Side chains at the interface of a minibinder and a cupredoxin domain

The binder covers a surface of loops and neighboring helix and strand residues, where methionines, a proline, a cysteine and a phenylalanine lie among polar groups. This surface belongs to a cupredoxin domain-containing protein from Lactobacillaceae, and the binder is a helical miniprotein of 91 residues.

Target sequence: MQTATIIIKNGYQPTEVHFQAQQPAQIIFQQEDSSPCLNEVQSTALQFKVQLAVGDTKTVTIDTSQPGEYEFACGMNMFHGKVVIDS

Starting binder: SPEEEEWRRKLRPWTLEQQLQALVDAMQLKEASGGARRRQAARAARVIGEVAVEKFRREKSEESVAALERLAREHPVAREEIERVKRRGLQ

The two are predicted to dock like this:
């Protein structure tokens, strides 16, 4: 299981994470920011949308079936991050 | 633009204080960014400011004024924009 942890504080830390293709993967989001924009993290490309209040930790499963670069962002699409799935 | 309309839709149910915090975030991103990211942050700041003016006009409470003054004081990067919301909302 490939696991990346992203801290939500004034954006995403780190802003870019890497997984190997066709192996199970997940991102653990740890919400440390009270900004309303950062209460949601979403990705159309990766088909997730989750709500996180300050202090929440939530895990998102990542579909690694296709190599590529996939964007995620806050609810207002202002803070950005990237998932890179390597072949 | 469709993106700006979606921003307005998401912002309108928020409290004024939440809208002002989003304005602070947009201004911080603008100052920390270049190129397309800076332009997007600037556009977001304008839309958030317009929605905040609408919210403040409807409320005009002591709590709303206090929030504007506090956030302008606490966040120099957004002070001018927050003061603009206050001025336009009082018109």

All structures and outcomes here are computed, so statements about binding describe the quality of a predicted interface, untested by experiment. Each variant is made from the best design so far, called the parent, and compared with it. Target residues are always identified as such, and all others belong to the binder.

1. What do R37E and K60Y do to the starting design? They are expected to reduce affinity. Arg37, in helix 3, forms a salt bridge with target Glu71 and both hydrogen-bonds to and rests against target His80. Glu37 keeps none of this and may be repelled by the target's carboxylate. Loop position 60 has no steady target contact either way, making the charge reversal the likelier cause.

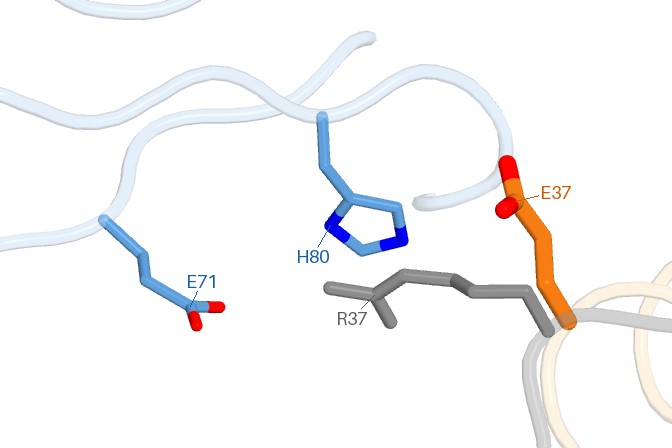
R37E is shown with target Glu71 and His80, with the old side chain gray, the new one orange and target residues blue. Only one of the repeated predictions is pictured each time, with dashes for its possible hydrogen bonds; the discussion ignores those that don't recur across predictions.

2. How does E3Y fare together with A44R? The calculation strongly disfavors the pair and finds no reliable binding arrangement. In the parent, Glu3 of helix 1 hydrogen-bonds to target Asn77, and Ala44 of helix 3 sits against target Met78. Arginine may not fit where a methyl group does, though either change could be responsible.

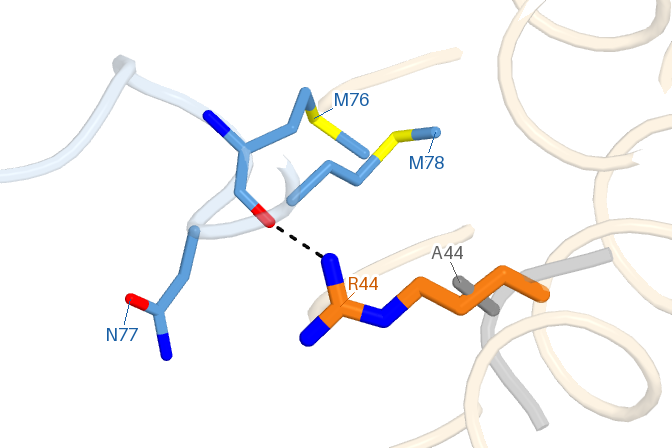
A44R is shown beside target Met76, Asn77 and Met78.

3. What follows from Q21I and D25N, both in helix 2? This variant is expected to enhance affinity and becomes the parent. Ile21 covers target Ser35 and Pro36 as glutamine did, but its hydrocarbon may suit the proline ring better. Asn25 retains the hydrogen bond to target Ser35 and the contact with target Phe79, and adds target Cys37. This comparison alone cannot divide the credit.

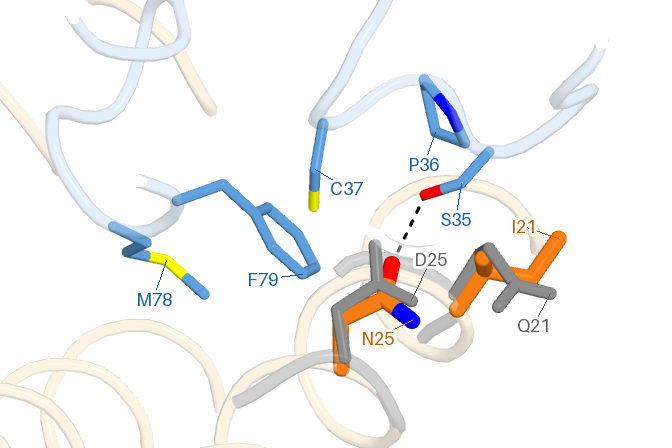
Q21I and D25N appear with target Ser35, Pro36, Cys37 and Phe79.

4. Do A22V, R37H and Q40G help or hurt? Together they are disfavored by the calculation. Ala22, in helix 2, only grazes the target, whereas valine settles against target Pro36 and Cys37. However, His37 merely leans on target His80, without arginine's salt bridge or hydrogen bond, and Gly40 loses glutamine's bond to the backbone of target Asn77. Glycine may also loosen helix 3, and these losses plausibly outweigh the new packing.

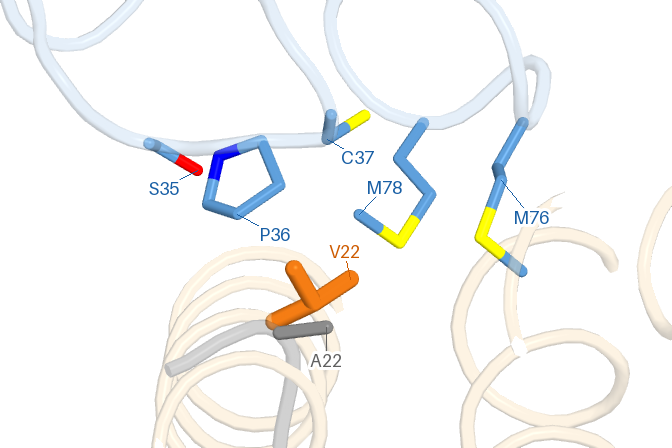
A22V is shown near target Pro36, Cys37, Met76 and Met78.

5. What happens with A22R and I48V? A large drop in affinity is expected, and the binder cannot be placed with confidence. Arginine probably crowds the space beside target Cys37 and Met78 while bringing charge into nonpolar surroundings. Shortening Ile48, in helix 3, may also weaken its contact with target Met76.

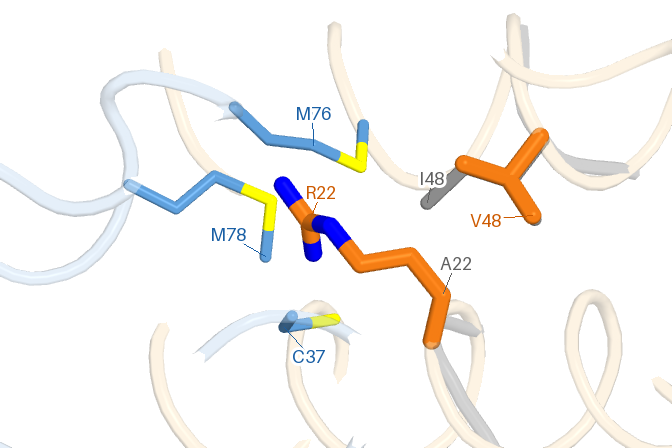
A22R and I48V are overlaid on the parent's pose near target Cys37, Met76 and Met78.

6. What is the effect of Q40Y alone? It is strongly disfavored by the calculation. Gln40 hydrogen-bonds to the backbone of target Asn77, and a rigid ring may be harder to accommodate there than a flexible amide. No dependable complex emerges, so there are no new contacts against which to check that idea.

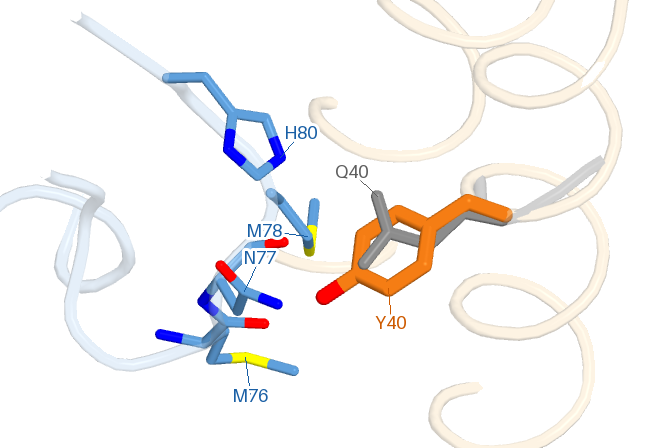
Q40Y is laid onto the parent's pose beside target Asn77, Met78 and His80.

7. How does the parent respond to W14L, R37E and R39E? Predicted affinity falls sharply, leaving the binding position uncertain. Trp14, in the loop after helix 1, spans target Pro36 and Met76, a reach leucine probably lacks. R37E again removes the partner of target Glu71 and His80, while Arg39 has no lasting target contact to lose. The individual effects cannot be separated.

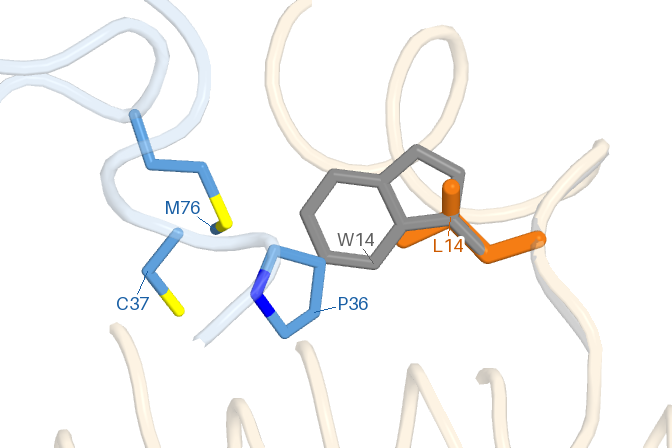
W14L is superimposed on the parent's pose with target Pro36, Cys37 and Met76.

8. What comes of combining W14F, N25L and A44I? The calculation disfavors this variant. Phe14 reaches target Pro36 but no longer target Met76. Leu25, whose side chain cannot hydrogen-bond, leaves target Ser35, Cys37 and Phe79 for target Asn10. Ile44 adds contact with target Met76, but Ile48 loses it and Gln40 loses its backbone bond, suggesting that the new packing displaces useful interactions.

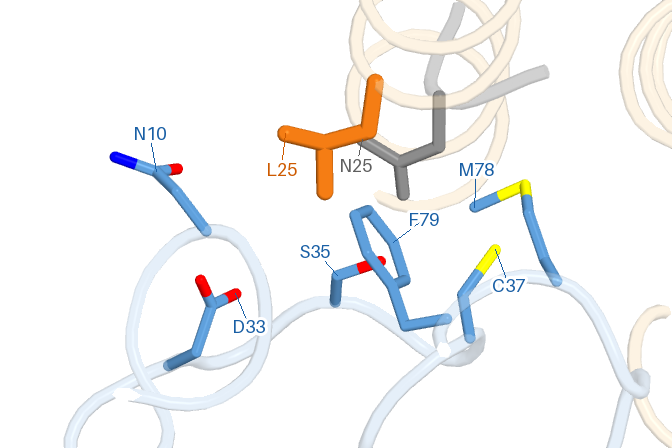
N25L appears among target Asn10, Ser35, Cys37 and Phe79.

9. What does N25D, a return to the starting residue, do? It is favored by the calculation and carried forward. Asp25 has the same partners as asparagine, and Ala26 now meets target Met78, so the contacts explain little of the preference. The new parent differs from the start only by Q21I, which isolates that change as a predicted gain.

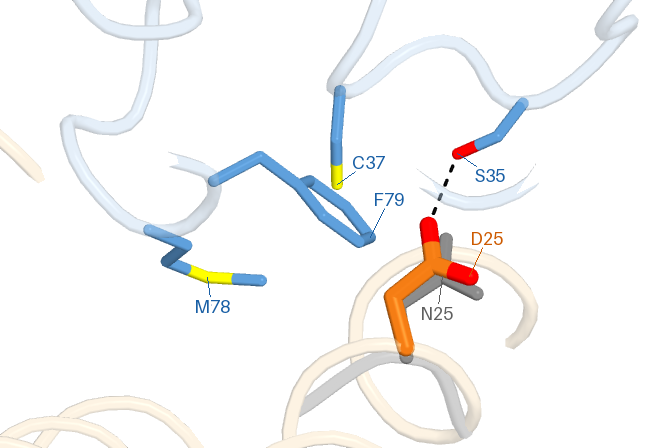
N25D is shown with target Ser35, Cys37, Met78 and Phe79.

10. How does W14L fare by itself? It is expected to reduce affinity greatly. Leucine still touches target Pro36 but gives up target Met76. The hydrogen bonds from Trp7 and Gln40 to the backbone of target Met76 and Asn77 also disappear, suggesting that the broad indole of Trp14 helps seat the surrounding interface.

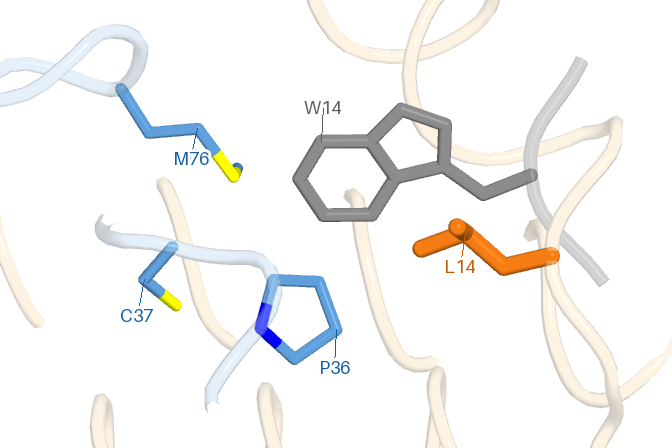
W14L is shown next to target Pro36, Cys37 and Met76.

11. What about W7Y, which exchanges aromatic residues in helix 1? The calculation strongly disfavors it. Like tryptophan, tyrosine lies against target Met76 and hydrogen-bonds to its backbone, although Ile48 loses touch with that methionine. The indole's shape may matter, but the contacts do not fully explain so large an effect.

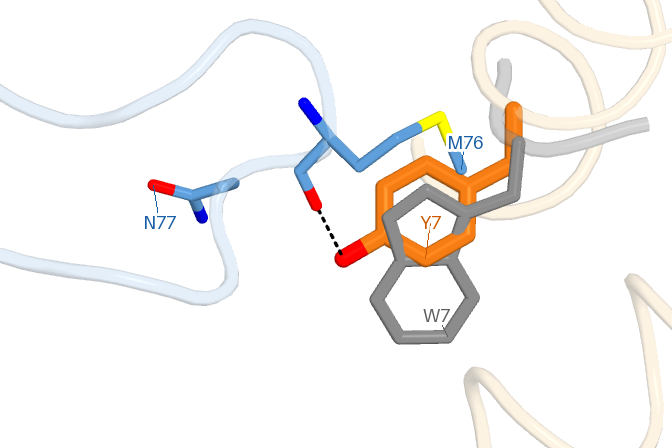
W7Y appears beside target Met76.

12. Where do W7L, I21Q and R37E lead? Expected affinity is much lower. Leu7 stays against target Met76 but cannot bond to its backbone. Gln21 keeps target Pro36 while losing target Ser35, Glu37 lets go of target His80, and Asp25 separates from target Phe79. Any of the changes could contribute.

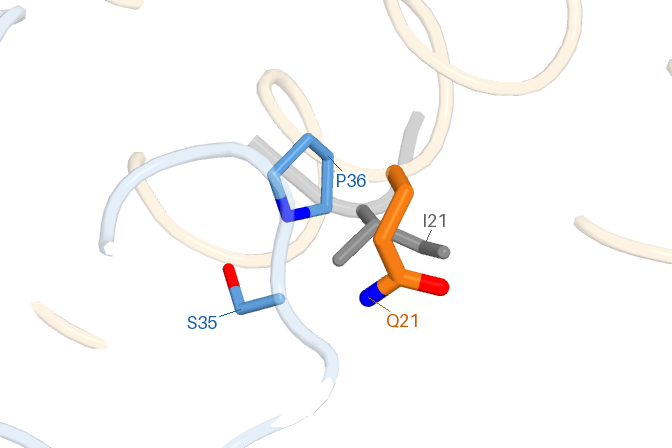
I21Q is shown with target Ser35 and Pro36.

13. What results from A22V, E54R and A67L? The combination is expected to enhance affinity, and all three changes enter the parent. Val22 nestles against target Pro36, Cys37 and Met76, apparently filling space that alanine leaves open, although Asp25 loses target Cys37. Positions 54 and 67, in helices 3 and 4, make no steady target contact. Valine is the plausible source of the gain, but no variant isolates it.

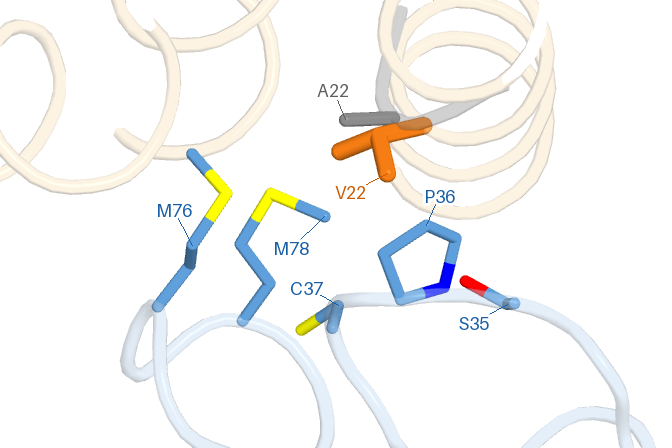
A22V appears with target Pro36, Cys37 and Met76.

14. Does V85I, in helix 5, make a difference? Predicted affinity is essentially unchanged, and the parent keeps valine. Neither side chain engages the target, so the extra carbon presumably has nothing to add to the interface.

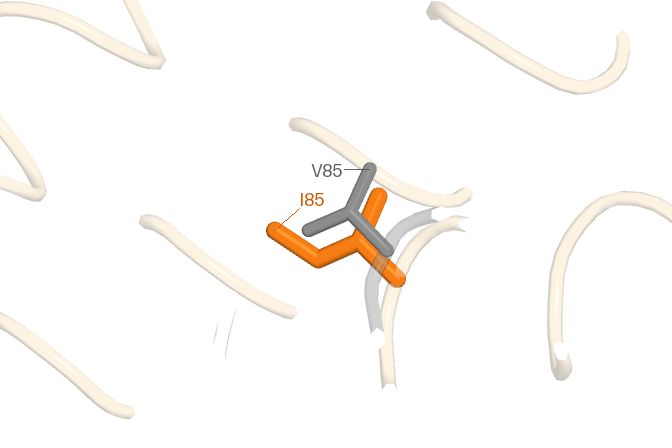
V85I is shown with no target residue near enough to draw.

15. How do L11E, V22F and A26F compare with the parent? They are heavily disfavored by the calculation, which yields no trustworthy complex. Glutamate puts a charge where Leu11 of helix 1 meets target Met76. The phenylalanines may overfill the places where Val22 meets target Pro36, Cys37 and Met76 and where Ala26 meets target Met78.

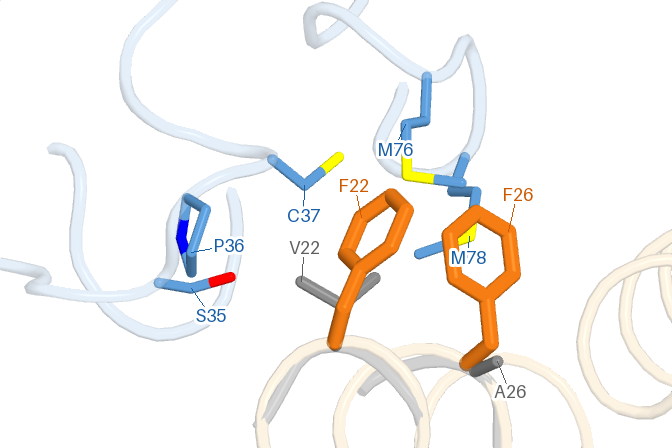
V22F and A26F are overlaid on the parent's pose near target Pro36, Cys37, Met76 and Met78.

16. What is the outcome of V22A, L29R and A44S? The set is expected to reduce affinity greatly, and no convincing placement is found. Alanine gives up valine's reach, arginine adds charge where Leu29 of helix 2 covers target Met78 and Phe79, and serine puts a hydroxyl near that same methionine. Loss of nonpolar surface is a reasonable shared explanation.

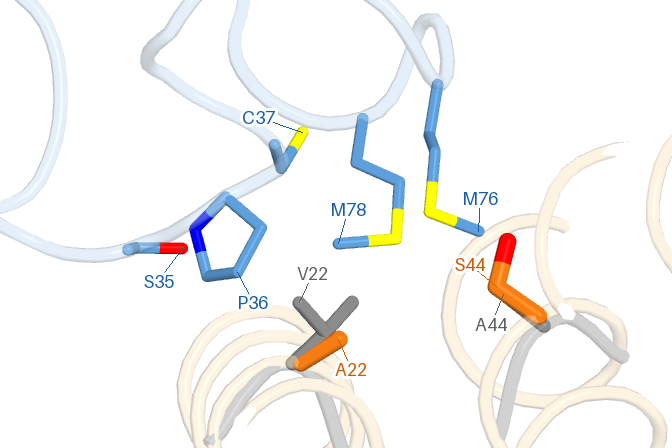
V22A and A44S are laid onto the parent's pose with target Pro36, Cys37, Met76 and Met78.

17. How does Q40Y behave in the present parent? The calculation disfavors it, though less severely than before. Tyr40 preserves the hydrogen bond to the backbone of target Asn77 and also bonds to its side chain. These contacts do not explain the decline, but they show that an added hydrogen bond need not improve a prediction.

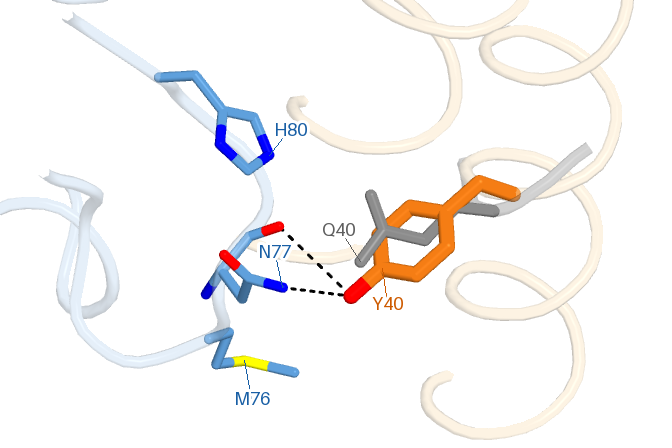
Q40Y appears beside target Met76, Asn77 and His80.

18. What do V22N, L29I and R37K produce? A steep loss of affinity is predicted. Asn22 trades valine's nonpolar contacts for a hydrogen bond to target Ser35 and contact with target Phe79. Ile29 leaves target Met78 and reaches target Asn10 and Gly11. Lys37, despite its charge, loses the salt bridge to target Glu71, and Lys10 loses its own to target Glu40. Such widespread differences suggest that the binder shifts on the surface.

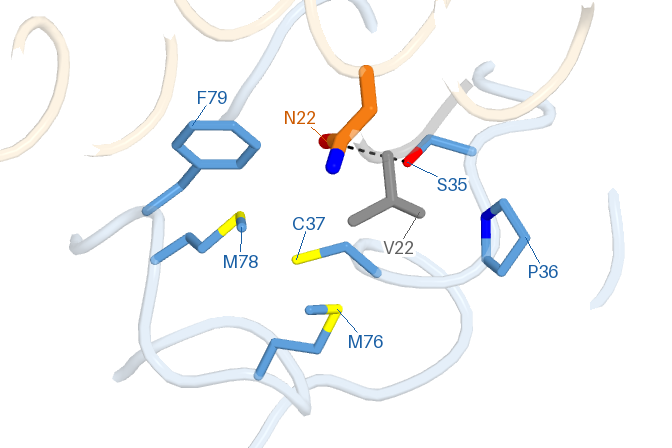
V22N is shown among target Ser35, Pro36, Cys37, Met76 and Phe79.

19. What happens when W7L is paired with R37E? The variant is strongly disfavored by the calculation. Leu7 touches target Met76 without tryptophan's backbone bond, and Val22 and Ile48 lose that methionine. Glu37 holds neither target Glu71 nor target His80. Ile21 is retained here, so this pair causes a large predicted loss even without I21Q.

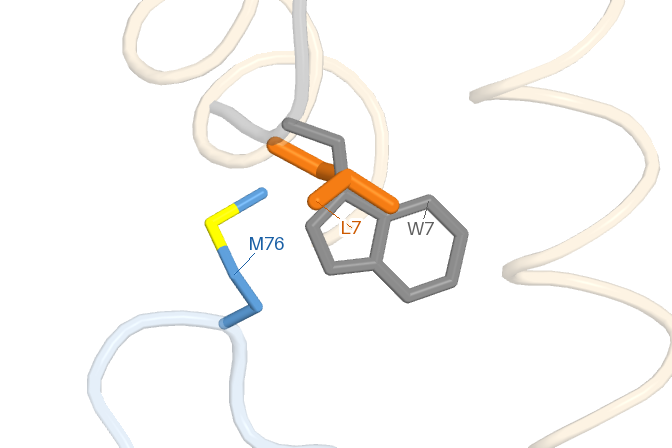
W7L is shown against target Met76.

The best design overall is variant 13, which carries Q21I, A22V, E54R and A67L. Its interface is modelled with confidence, and the calculation favors it greatly over the start.

Final binder: SPEEEEWRRKLRPWTLEQQLIVLVDAMQLKEASGGARRRQAARAARVIGEVAVRKFRREKSEESVALLERLAREHPVAREEIERVKRRGLQ

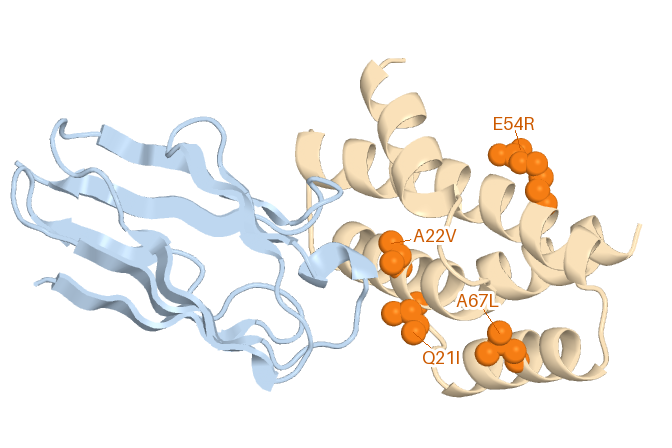
The final complex has the target in pale blue, the binder in pale orange and side chains that differ from the start as orange spheres.

The predictions favor a binder that surrounds target Met76 and Pro36 with well-fitted nonpolar side chains. Tryptophan is preferred at binder positions 7 and 14, and isoleucine over glutamine at 21, each supported by a single-change comparison. Valine at 22, leucine at 11 and 29, isoleucine at 48 and alanine at 26 and 44 complete a surface that extends over target Met78 and Phe79, although the evidence for these comes from combined changes.

Around that surface, the favored design uses Asp25 to bond to target Ser35, Gln40 to reach the backbone of target Asn77, and Arg37 to engage target Glu71 and His80. Lys10 pairs with target Glu40 but is never varied. The predictions argue against smaller replacements for the interface tryptophans and against tyrosine at 40. Less directly, they also discourage replacing Arg37, adding bulk at 26 or 44, going much larger than valine at 22, and putting charged or polar groups into the nonpolar patch.